Scientist: The target is an ImmA/IrrE family metallo-endopeptidase from Leptospira, or possibly one domain of it, and the design is a 73-residue minibinder.

Target sequence: MRGRKNPEAIAENLLREFPSLQKLPIAVEKIIEKKGIDLHITELPSDISGILNVENKQYSIFVQESHHEHRQRFTMAHELGHFLIHHPETTHIDRKSYFRSPLSSTALDREEIEANRFAAAILMPKEMVEQEVKKFIETYGDDIIDTEEDNNPLITSLATKFKVSPAAMMLRLQNLEILDGF

Starting binder sequence: MSKNSKIKKFFRENADKLIKENIDKKSPDEVGDMILAKYVKENPEADQEFIWLSRDVVHKQMKKLYKEYKKKQ

The two are predicted to dock like this:
Amino acid sequence: MRGRKNPEAIAENLLREFPSLQKLPIAVEKIIEKKGIDLHITELPSDISGILNVENKQYSIFVQESHHEHRQRFTMAHELGHFLIHHPETTHIDRKSYFRSPLSSTALDREEIEANRFAAAILMPKEMVEQEVKKFIETYGDDIIDTEEDNNPLITSLATKFKVSPAAMMLRLQNLEILDGF
Amino acid sequence: MSKNSKIKKFFRENADKLIKENIDKKSPDEVGDMILAKYVKENPEADQEFIWLSRDVVHKQMKKLYKEYKKKQ
Repeated sequence: MRGRKNPEAIAENLLREFPSLQKLPIAVEKIIEKKGIDLHITELPSDISGILNVENKQYSIFVQESHHEHRQRFTMAHELGHFLIHHPETTHIDRKSYFRSPLSSTALDREEIEANRFAAAILMPKEMVEQEVKKFIETYGDDIIDTEEDNNPLITSLATKFKVSPAAMMLRLQNLEILDGF
Repeated sequence: MSKNSKIKKFFRENADKLIKENIDKKSPDEVGDMILAKYVKENPEADQEFIWLSRDVVHKQMKKLYKEYKKKQ
């Protein structure tokens, strides 16, 4: 049986490999460094968020300099996901692309899904998110968990602690079934 | 309006209609992808990582709505 790759498990195992980095915010740039990947935050064409460059089995990650820090961190994690899960033999460029309808099952689309799931999981580890939600509820009560997203203090508090966008944190909480979906 | 509020509102405005039209023809994942494709068409500046992360939320919610719709039939 060809199983689907498990980005969540891969992220969890990676963090166990580096116990000194299991603190918030997750130092994804240090993980990249420890994997022997060169990291460059630099000017790129405006439609490119990141590049995973592969040359003679040496990997470099390039990240769009003009993006906000939280988006840069997500791009770093996304490219690290490609390195760990897909082991590409040629350079990968993350350009803005159109959603195709149906959003089906091309190998490229699957790899992007897996890389994004990994990025969410490494930046917002399930166990750490659950711990921070528990702390928040113990401090403020659980009656504010289902407030409107624009004013949701759980989301804004956690996004700050994990150094991710509020949008990414809300989607993570929904995917973990801590908050209701759409 | 935030990105999350905007896509959530868009999903809610389109889901019931598309479920009715497609319940016997398409899977919940396919209908979820139809909603996302429509959203991207109407919001071309949307971030790709946000759209890809939203897909899992959309798919999970559409599966729940399909179950609910079939119960009421």

What is the site like?

Colleague: All structures and binding outcomes here are computational predictions, with no assay behind them. The binder's third helix lies against target helices carrying hydrophobic Phe74, Ile113 and Leu171, flanked by Arg71 and Arg117. Its second helix meets the target loop around Phe99, and its first and third helices share target Phe182.

Scientist: Binder Asp47, in a loop, and Asp56, in helix 3, form salt bridges with target Arg71 and Arg117, respectively. Is Asp47Met/Asp56Asn favourable for binding?

Colleague: It is predicted to be strongly unfavourable, and no reliable bound arrangement emerges. Removing both acids probably leaves the arginines poorly matched, though neither change is isolated.

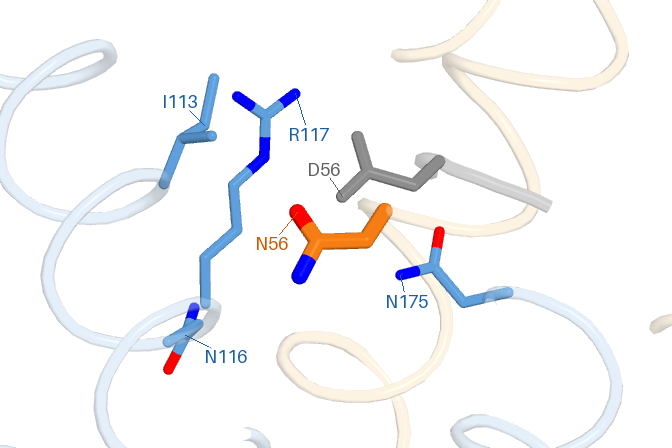
Asp56Asn near target Ile113, Asn116, Arg117 and Asn175, with the old side chain gray, the new one orange and target residues blue. In every panel, a dashed line is a polar contact in that particular model; the text counts only contacts that most of the models share.

Scientist: Binder Lys8, in helix 1, rests against target Phe182. Is Lys8Glu worth it?

Colleague: Probably not; binding is predicted to fall. Glutamate keeps that contact, but its negative charge may suit the nearby acidic target loop poorly.

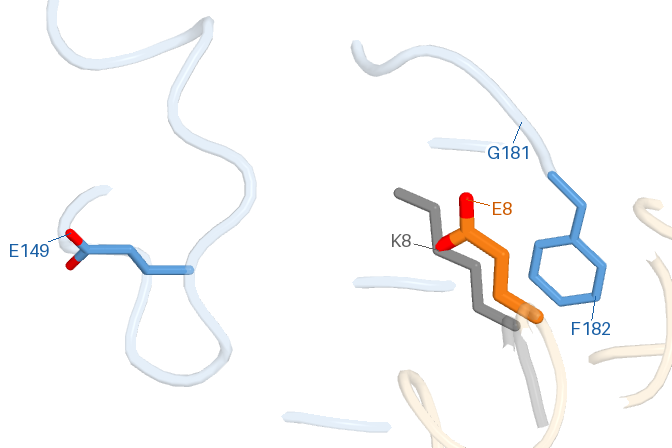
Lys8Glu with target Glu149, Gly181 and Phe182.

Scientist: In binder helix 3, Gln48 touches target Lys96 and Ser97, hydrogen-bonding to the latter's backbone, and Gln61 touches target Phe182. Would Gln48Glu/Gln61Lys be preferred over the running best?

Colleague: No; predicted binding is about the same, so the starting design stays. Glu48 forms a salt bridge with target Arg100, and Lys61 hydrogen-bonds to the Phe182 backbone. Losses, including the Ser97 hydrogen bond and binder Asp47's salt bridge, may cancel those gains.

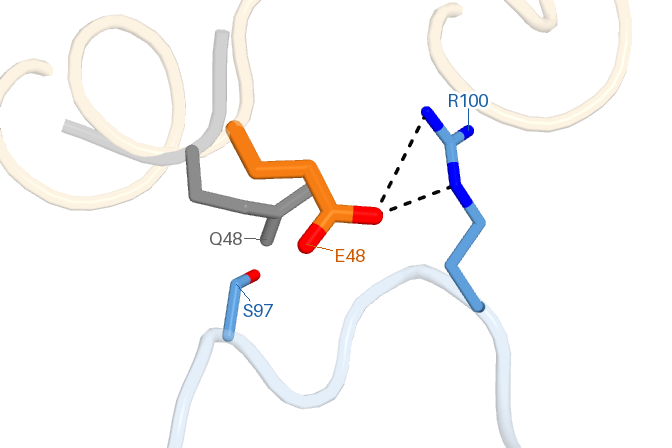
Gln48Glu with target Ser97 and Arg100, the old binder laid onto the new pose.

Scientist: Binder Leu53, in helix 3, sits against target Phe74 and Asn116. Does the Leu53Lys variant bind less or more avidly?

Colleague: Less avidly, by prediction. Lysine still reaches Phe74 but loses Asn116. Partly burying a charge in this largely hydrophobic spot is probably costly.

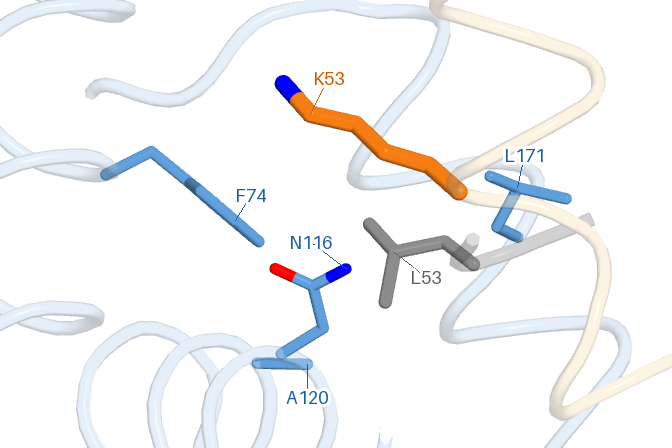
Leu53Lys with target Phe74, Asn116, Ala120 and Leu171.

Scientist: Binder Phe50, also in helix 3, covers target Ala167 and Leu171. Would Phe50Trp count as affinity-maturing?

Colleague: No, it erodes predicted affinity. Tryptophan keeps both partners, but binder Asn4, Ser5 and Asp47 lose contacts. The larger ring may nudge the binder out of position.

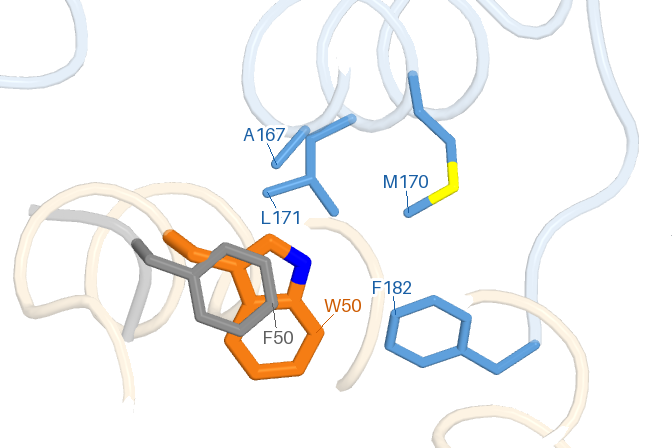
Phe50Trp with target Ala167, Met170, Leu171 and Phe182.

Scientist: Binder Asp33, in helix 2, touches target Leu103, while Leu53 meets target Phe74 and Asn116. Is Asp33Tyr/Leu53Gly favourable or unfavourable?

Colleague: Unfavourable in the prediction. Tyr33 only grazes target Tyr98, Pro102 and Asp109, and Gly53 loses Phe74. Glycine probably leaves a cavity and destabilises the helix, although the tyrosine may contribute too.

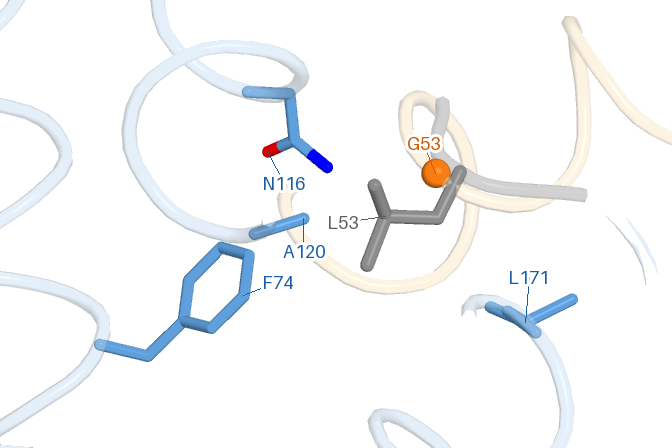
Leu53Gly with target Phe74, Asn116, Ala120 and Leu171.

Scientist: Back at binder Phe50, over target Ala167 and Leu171, does Phe50Tyr improve affinity?

Colleague: No, computed affinity drops. The ring keeps the same partners, so its contacts don't explain why. Like tryptophan, tyrosine adds bulk and a polar group, which this hydrophobic patch may tolerate poorly.

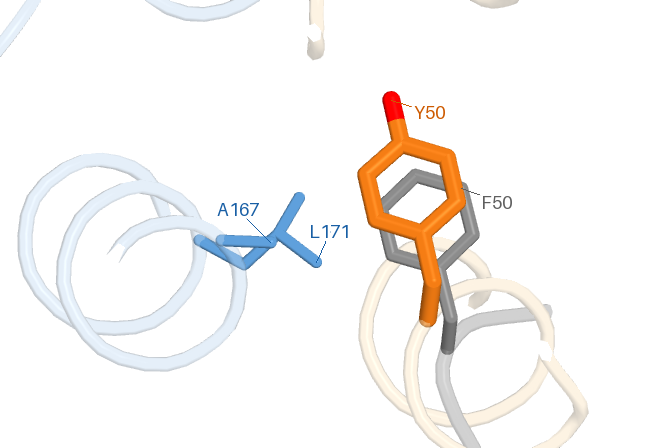
Phe50Tyr with target Ala167 and Leu171.

Scientist: Binder Trp52, in helix 3, spreads across target Phe99, Leu103, Asp109, Ile113 and Asn116. Is Trp52Lys worth making?

Colleague: Probably, yes. A gain in binding is predicted, and this becomes the running best. Lys52 hydrogen-bonds to target Ser97, binder Ala37 now meets target Phe99, and binder Gln48 gains target Tyr98 and the Phe99 backbone. Some contacts go, including binder Asp47's salt bridge. Despite its many neighbours, the bulky tryptophan may keep the target loop from settling against the binder.

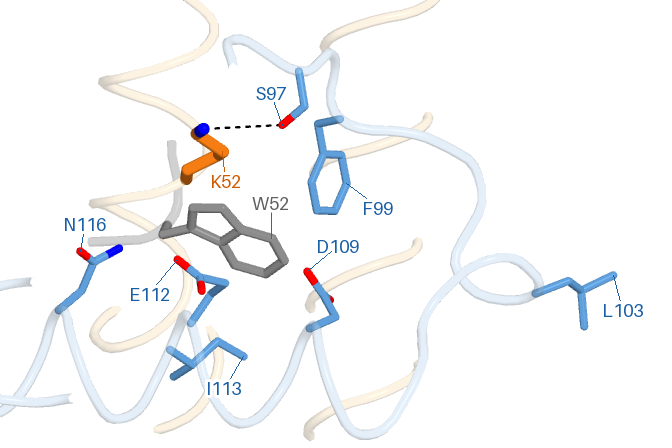
Trp52Lys with target Ser97, Phe99, Leu103, Asp109, Ile113 and Asn116.

Scientist: Binder Ile7, in helix 1, touches target Phe182, and Glu49, in helix 3, forms a salt bridge with target Arg71. Would Ile7Tyr/Glu49Gln be preferred?

Colleague: No, the running best is expected to bind better. Tyr7 still meets Phe182, and Gln49 lies against Arg71 without the salt bridge. Losing that charge pair is a plausible cause, but the tyrosine cannot be excluded.

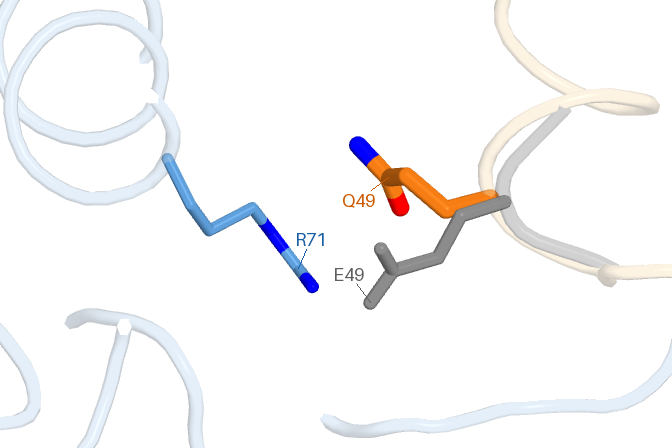
Glu49Gln with target Arg71.

Scientist: Binder Leu53 contacts target Phe74 and Asn116. On the same helix, Arg55 lies against target Phe99 and Ile113 and pairs with target Asp109. Does Leu53Phe/Arg55Gln bind less or more avidly?

Colleague: Far less avidly, by prediction, with no dependable placement on the target. Phenylalanine may crowd leucine's space, and glutamine cannot form the salt bridge. Either could be responsible.

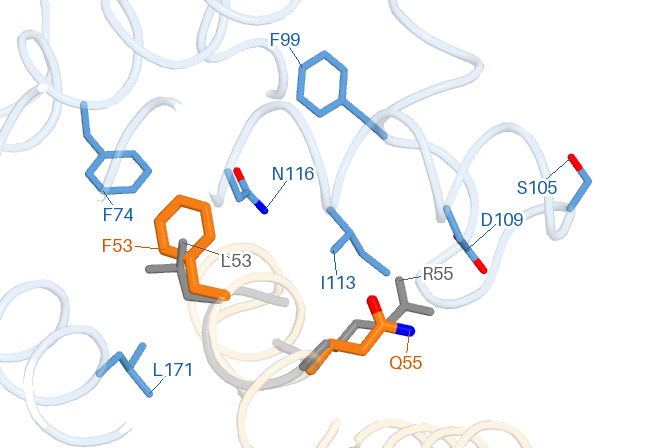
Leu53Phe/Arg55Gln with target Phe74, Phe99, Asp109, Ile113 and Asn116.

Scientist: Binder Val40, in helix 2, just brushes target Phe99, and Leu53 has the same partners as before. Would Val40Lys/Leu53Phe mature affinity?

Colleague: No, predicted affinity erodes sharply, again without a trustworthy complex. The shared Leu53Phe suggests the ring fits badly, though it never appears alone.

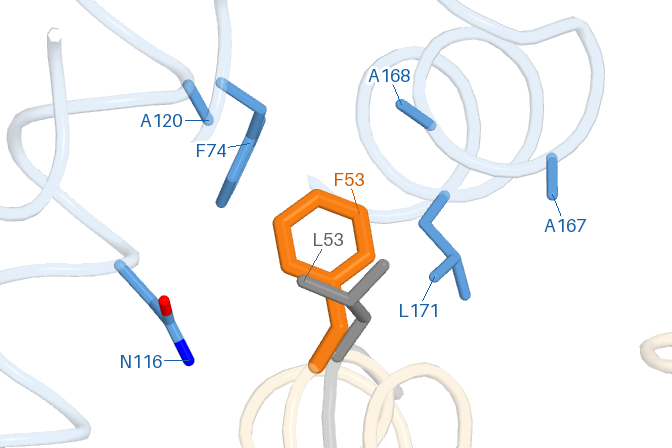
Leu53Phe with target Phe74, Asn116, Ala120 and Leu171.

Scientist: Binder Val57, in helix 3, nestles among target Leu171, Gln174 and Asn175. Is Val57Tyr favourable?

Colleague: It is predicted to be highly unfavourable, and the binder finds no convincing position. A space that suits valine is probably too tight for tyrosine.

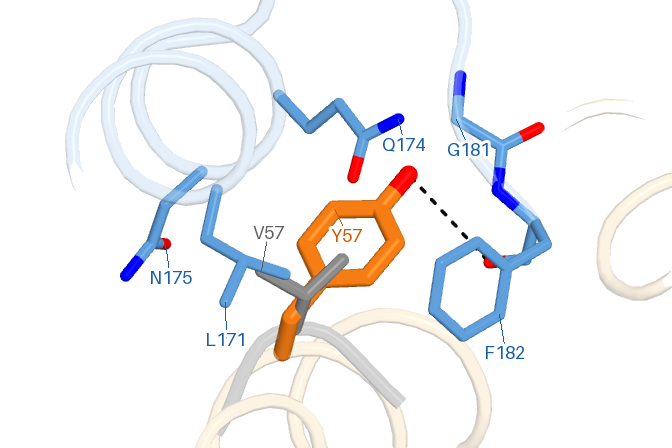
Val57Tyr with target Leu171, Gln174, Asn175, Gly181 and Phe182.

Scientist: In binder helix 3, Lys52 hydrogen-bonds to target Ser97, and Ser54 touches target Leu171 and Phe182. Does Lys52Gln/Ser54Thr improve affinity?

Colleague: No, modelled affinity drops. Gln52 touches Ser97 without the hydrogen bond, while Thr54 keeps both partners. Position 52 may need lysine's reach or charge as well as less bulk than tryptophan, or threonine's extra methyl may crowd its neighbours.

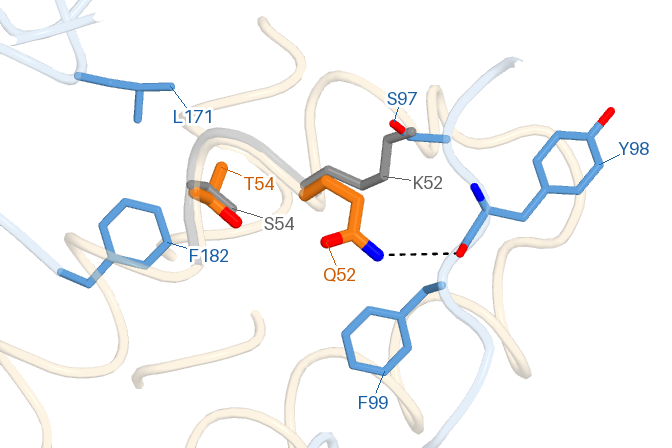
Lys52Gln/Ser54Thr with target Ser97, Tyr98, Phe99, Leu171 and Phe182.

Scientist: Binder Asp33 now meets target Phe99 and Pro102, and binder Phe50 covers target Ala167, Met170 and Leu171. Is Asp33Met/Phe50Leu worth it?

Colleague: Probably not; binding is predicted to fall steeply, leaving no reliable structure to inspect. Leucine may cover the patch less well than a flat ring, but methionine's share is unknown.

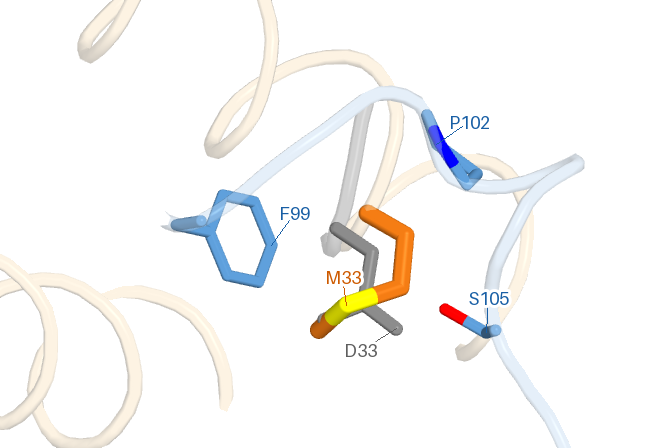
Asp33Met with target Phe99, Pro102 and Ser105, the variant laid onto the earlier design's pose.

Scientist: Binder Ser5, in helix 1, scarcely reaches target Glu148, and binder Glu68, in helix 3, has no lasting target contact. Would Ser5Lys/Glu68Lys be preferred?

Colleague: Yes, it is predicted to bind better, so both changes join Trp52Lys in the running best. Lys5 lies against Glu148, while Lys68 still has no steady partner, and binder Lys60 loses its packing against target Glu177. A more positive binder may suit these acidic target loops, but neither change can take sole credit.

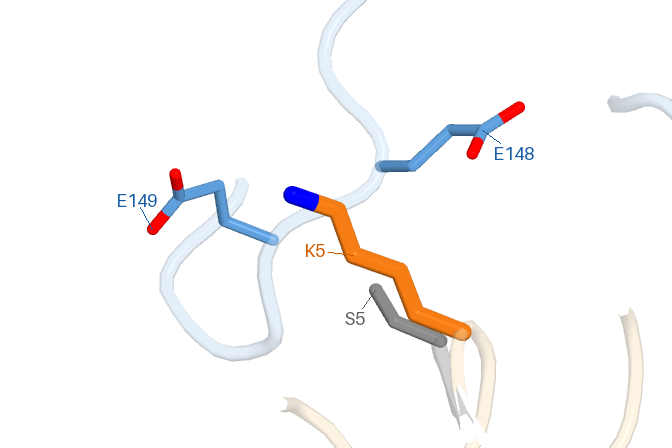
Ser5Lys with target Glu148 and Glu149.

Scientist: Binder Lys8 now forms a salt bridge with target Glu148 and touches target Phe182, while Leu53 still meets target Phe74 and Asn116. Does Lys8Val/Leu53Ser bind less or more avidly?

Colleague: Much less avidly, as computed. Val8 keeps Phe182 but loses the bridge, and Ser53 only skims target Asn116 and Leu171. Giving up both a charge pair and hydrophobic filling probably explains it.

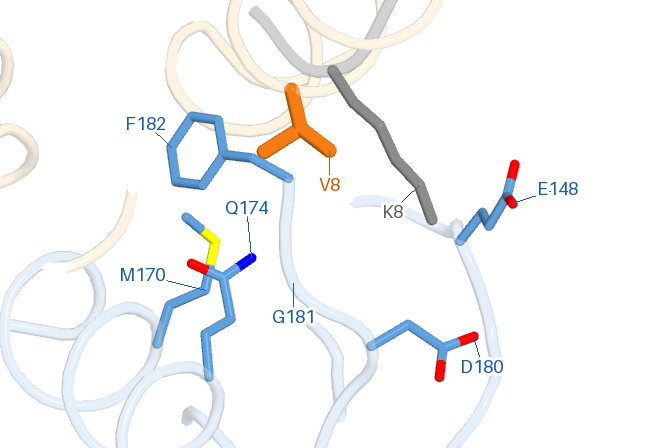
Lys8Val with target Glu148, Met170, Gln174 and Phe182.

Scientist: Binder Val58 and Gln61, in helix 3, both touch target Phe182, and Gln61 hydrogen-bonds to its backbone. Would Val58Ala/Gln61Gly mature affinity?

Colleague: Yes, predicted affinity matures, and both changes carry forward. Ala58 keeps Phe182, while Gly61 hardly reaches it. Binder Arg12 and Val57 gain contacts with target Gly181, although binder Lys5, Phe50 and Ser54 lose some packing. Together, the smaller residues may let the target's tail settle more comfortably.

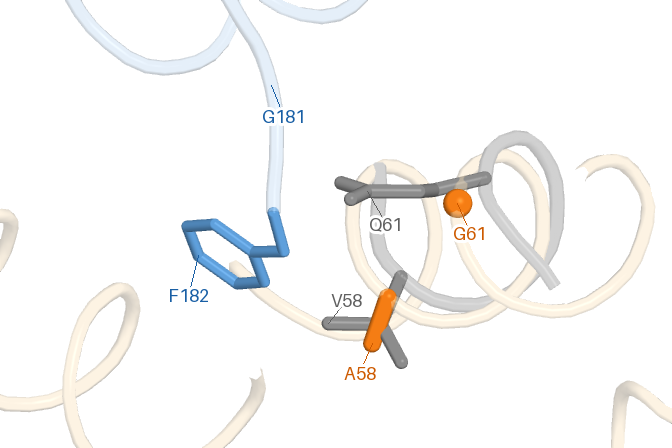
Val58Ala/Gln61Gly with target Gly181 and Phe182.

Scientist: Binder Ile7 still touches target Phe182, and binder Glu49 still pairs with target Arg71. Is Ile7Tyr/Glu49Thr favourable or unfavourable?

Colleague: Strongly unfavourable, by prediction. Tyr7 makes only glancing contact with Phe182, and Thr49 meets target Phe74 instead of Arg71. A new salt bridge from binder Lys52 to target Asp94 doesn't compensate. The missing acid is again suspect, but both variants that remove it also carry Ile7Tyr.

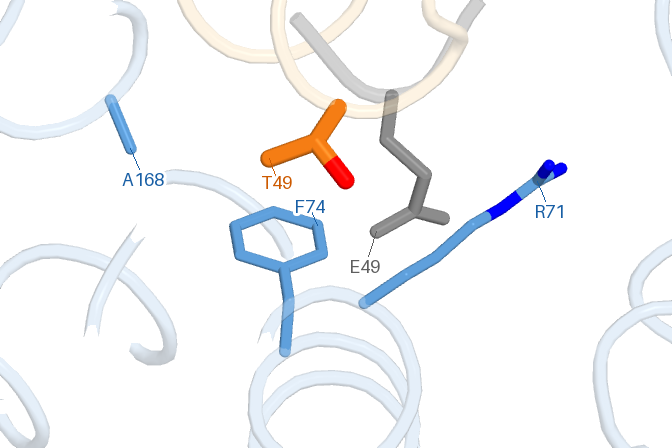
Glu49Thr with target Arg71, Phe74 and Ala168, the old binder laid onto the new pose.

Scientist: Which design is best overall?

Colleague: The one carrying Ser5Lys/Trp52Lys/Val58Ala/Gln61Gly/Glu68Lys. It is predicted to bind far better than the start, with a confidently modelled interface.

Final binder sequence: MSKNKKIKKFFRENADKLIKENIDKKSPDEVGDMILAKYVKENPEADQEFIKLSRDVAHKGMKKLYKKYKKKQ

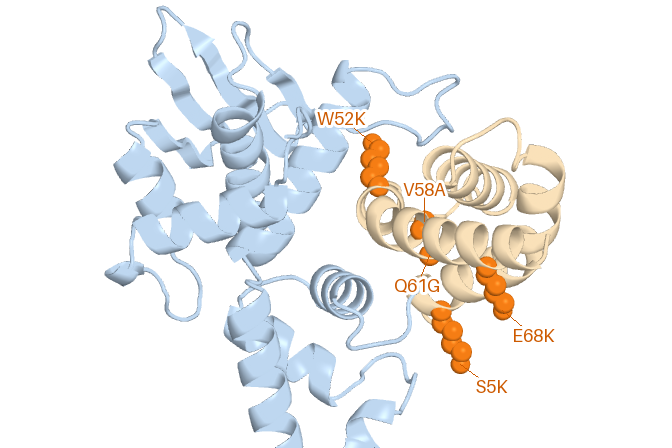
The whole final complex, with the target pale blue, the binder pale orange and side chains that differ from the start as orange spheres.

Scientist: What does this target want from a binder?

Colleague: The predictions favour a closely fitted hydrophobic face on binder helix 3: Phe50 over target Ala167 and Leu171, Leu53 against target Phe74, and compact Val57 beside target Leu171. Around it they favour complementary charges, with binder Glu49, Asp56 and Arg55 pairing with target Arg71, Arg117 and Asp109, respectively, though no variant isolates those bridges.

The target loop from Ser97 to Phe99 appears to prefer a long, slender hydrogen-bond donor at binder position 52. Target Phe182 is cradled by binder Ile7, Lys8 and Phe11, with small residues favoured jointly at 58 and 61. Lysines at binder positions 5 and 68 also help as a pair.

The predictions argue against an acid at binder position 8, a larger or more polar ring at 50, a positive charge at 53 and a bulky ring at 57. Less directly, the combined changes warn against shrinking or enlarging Leu53 and against neutralising the charged residues around it.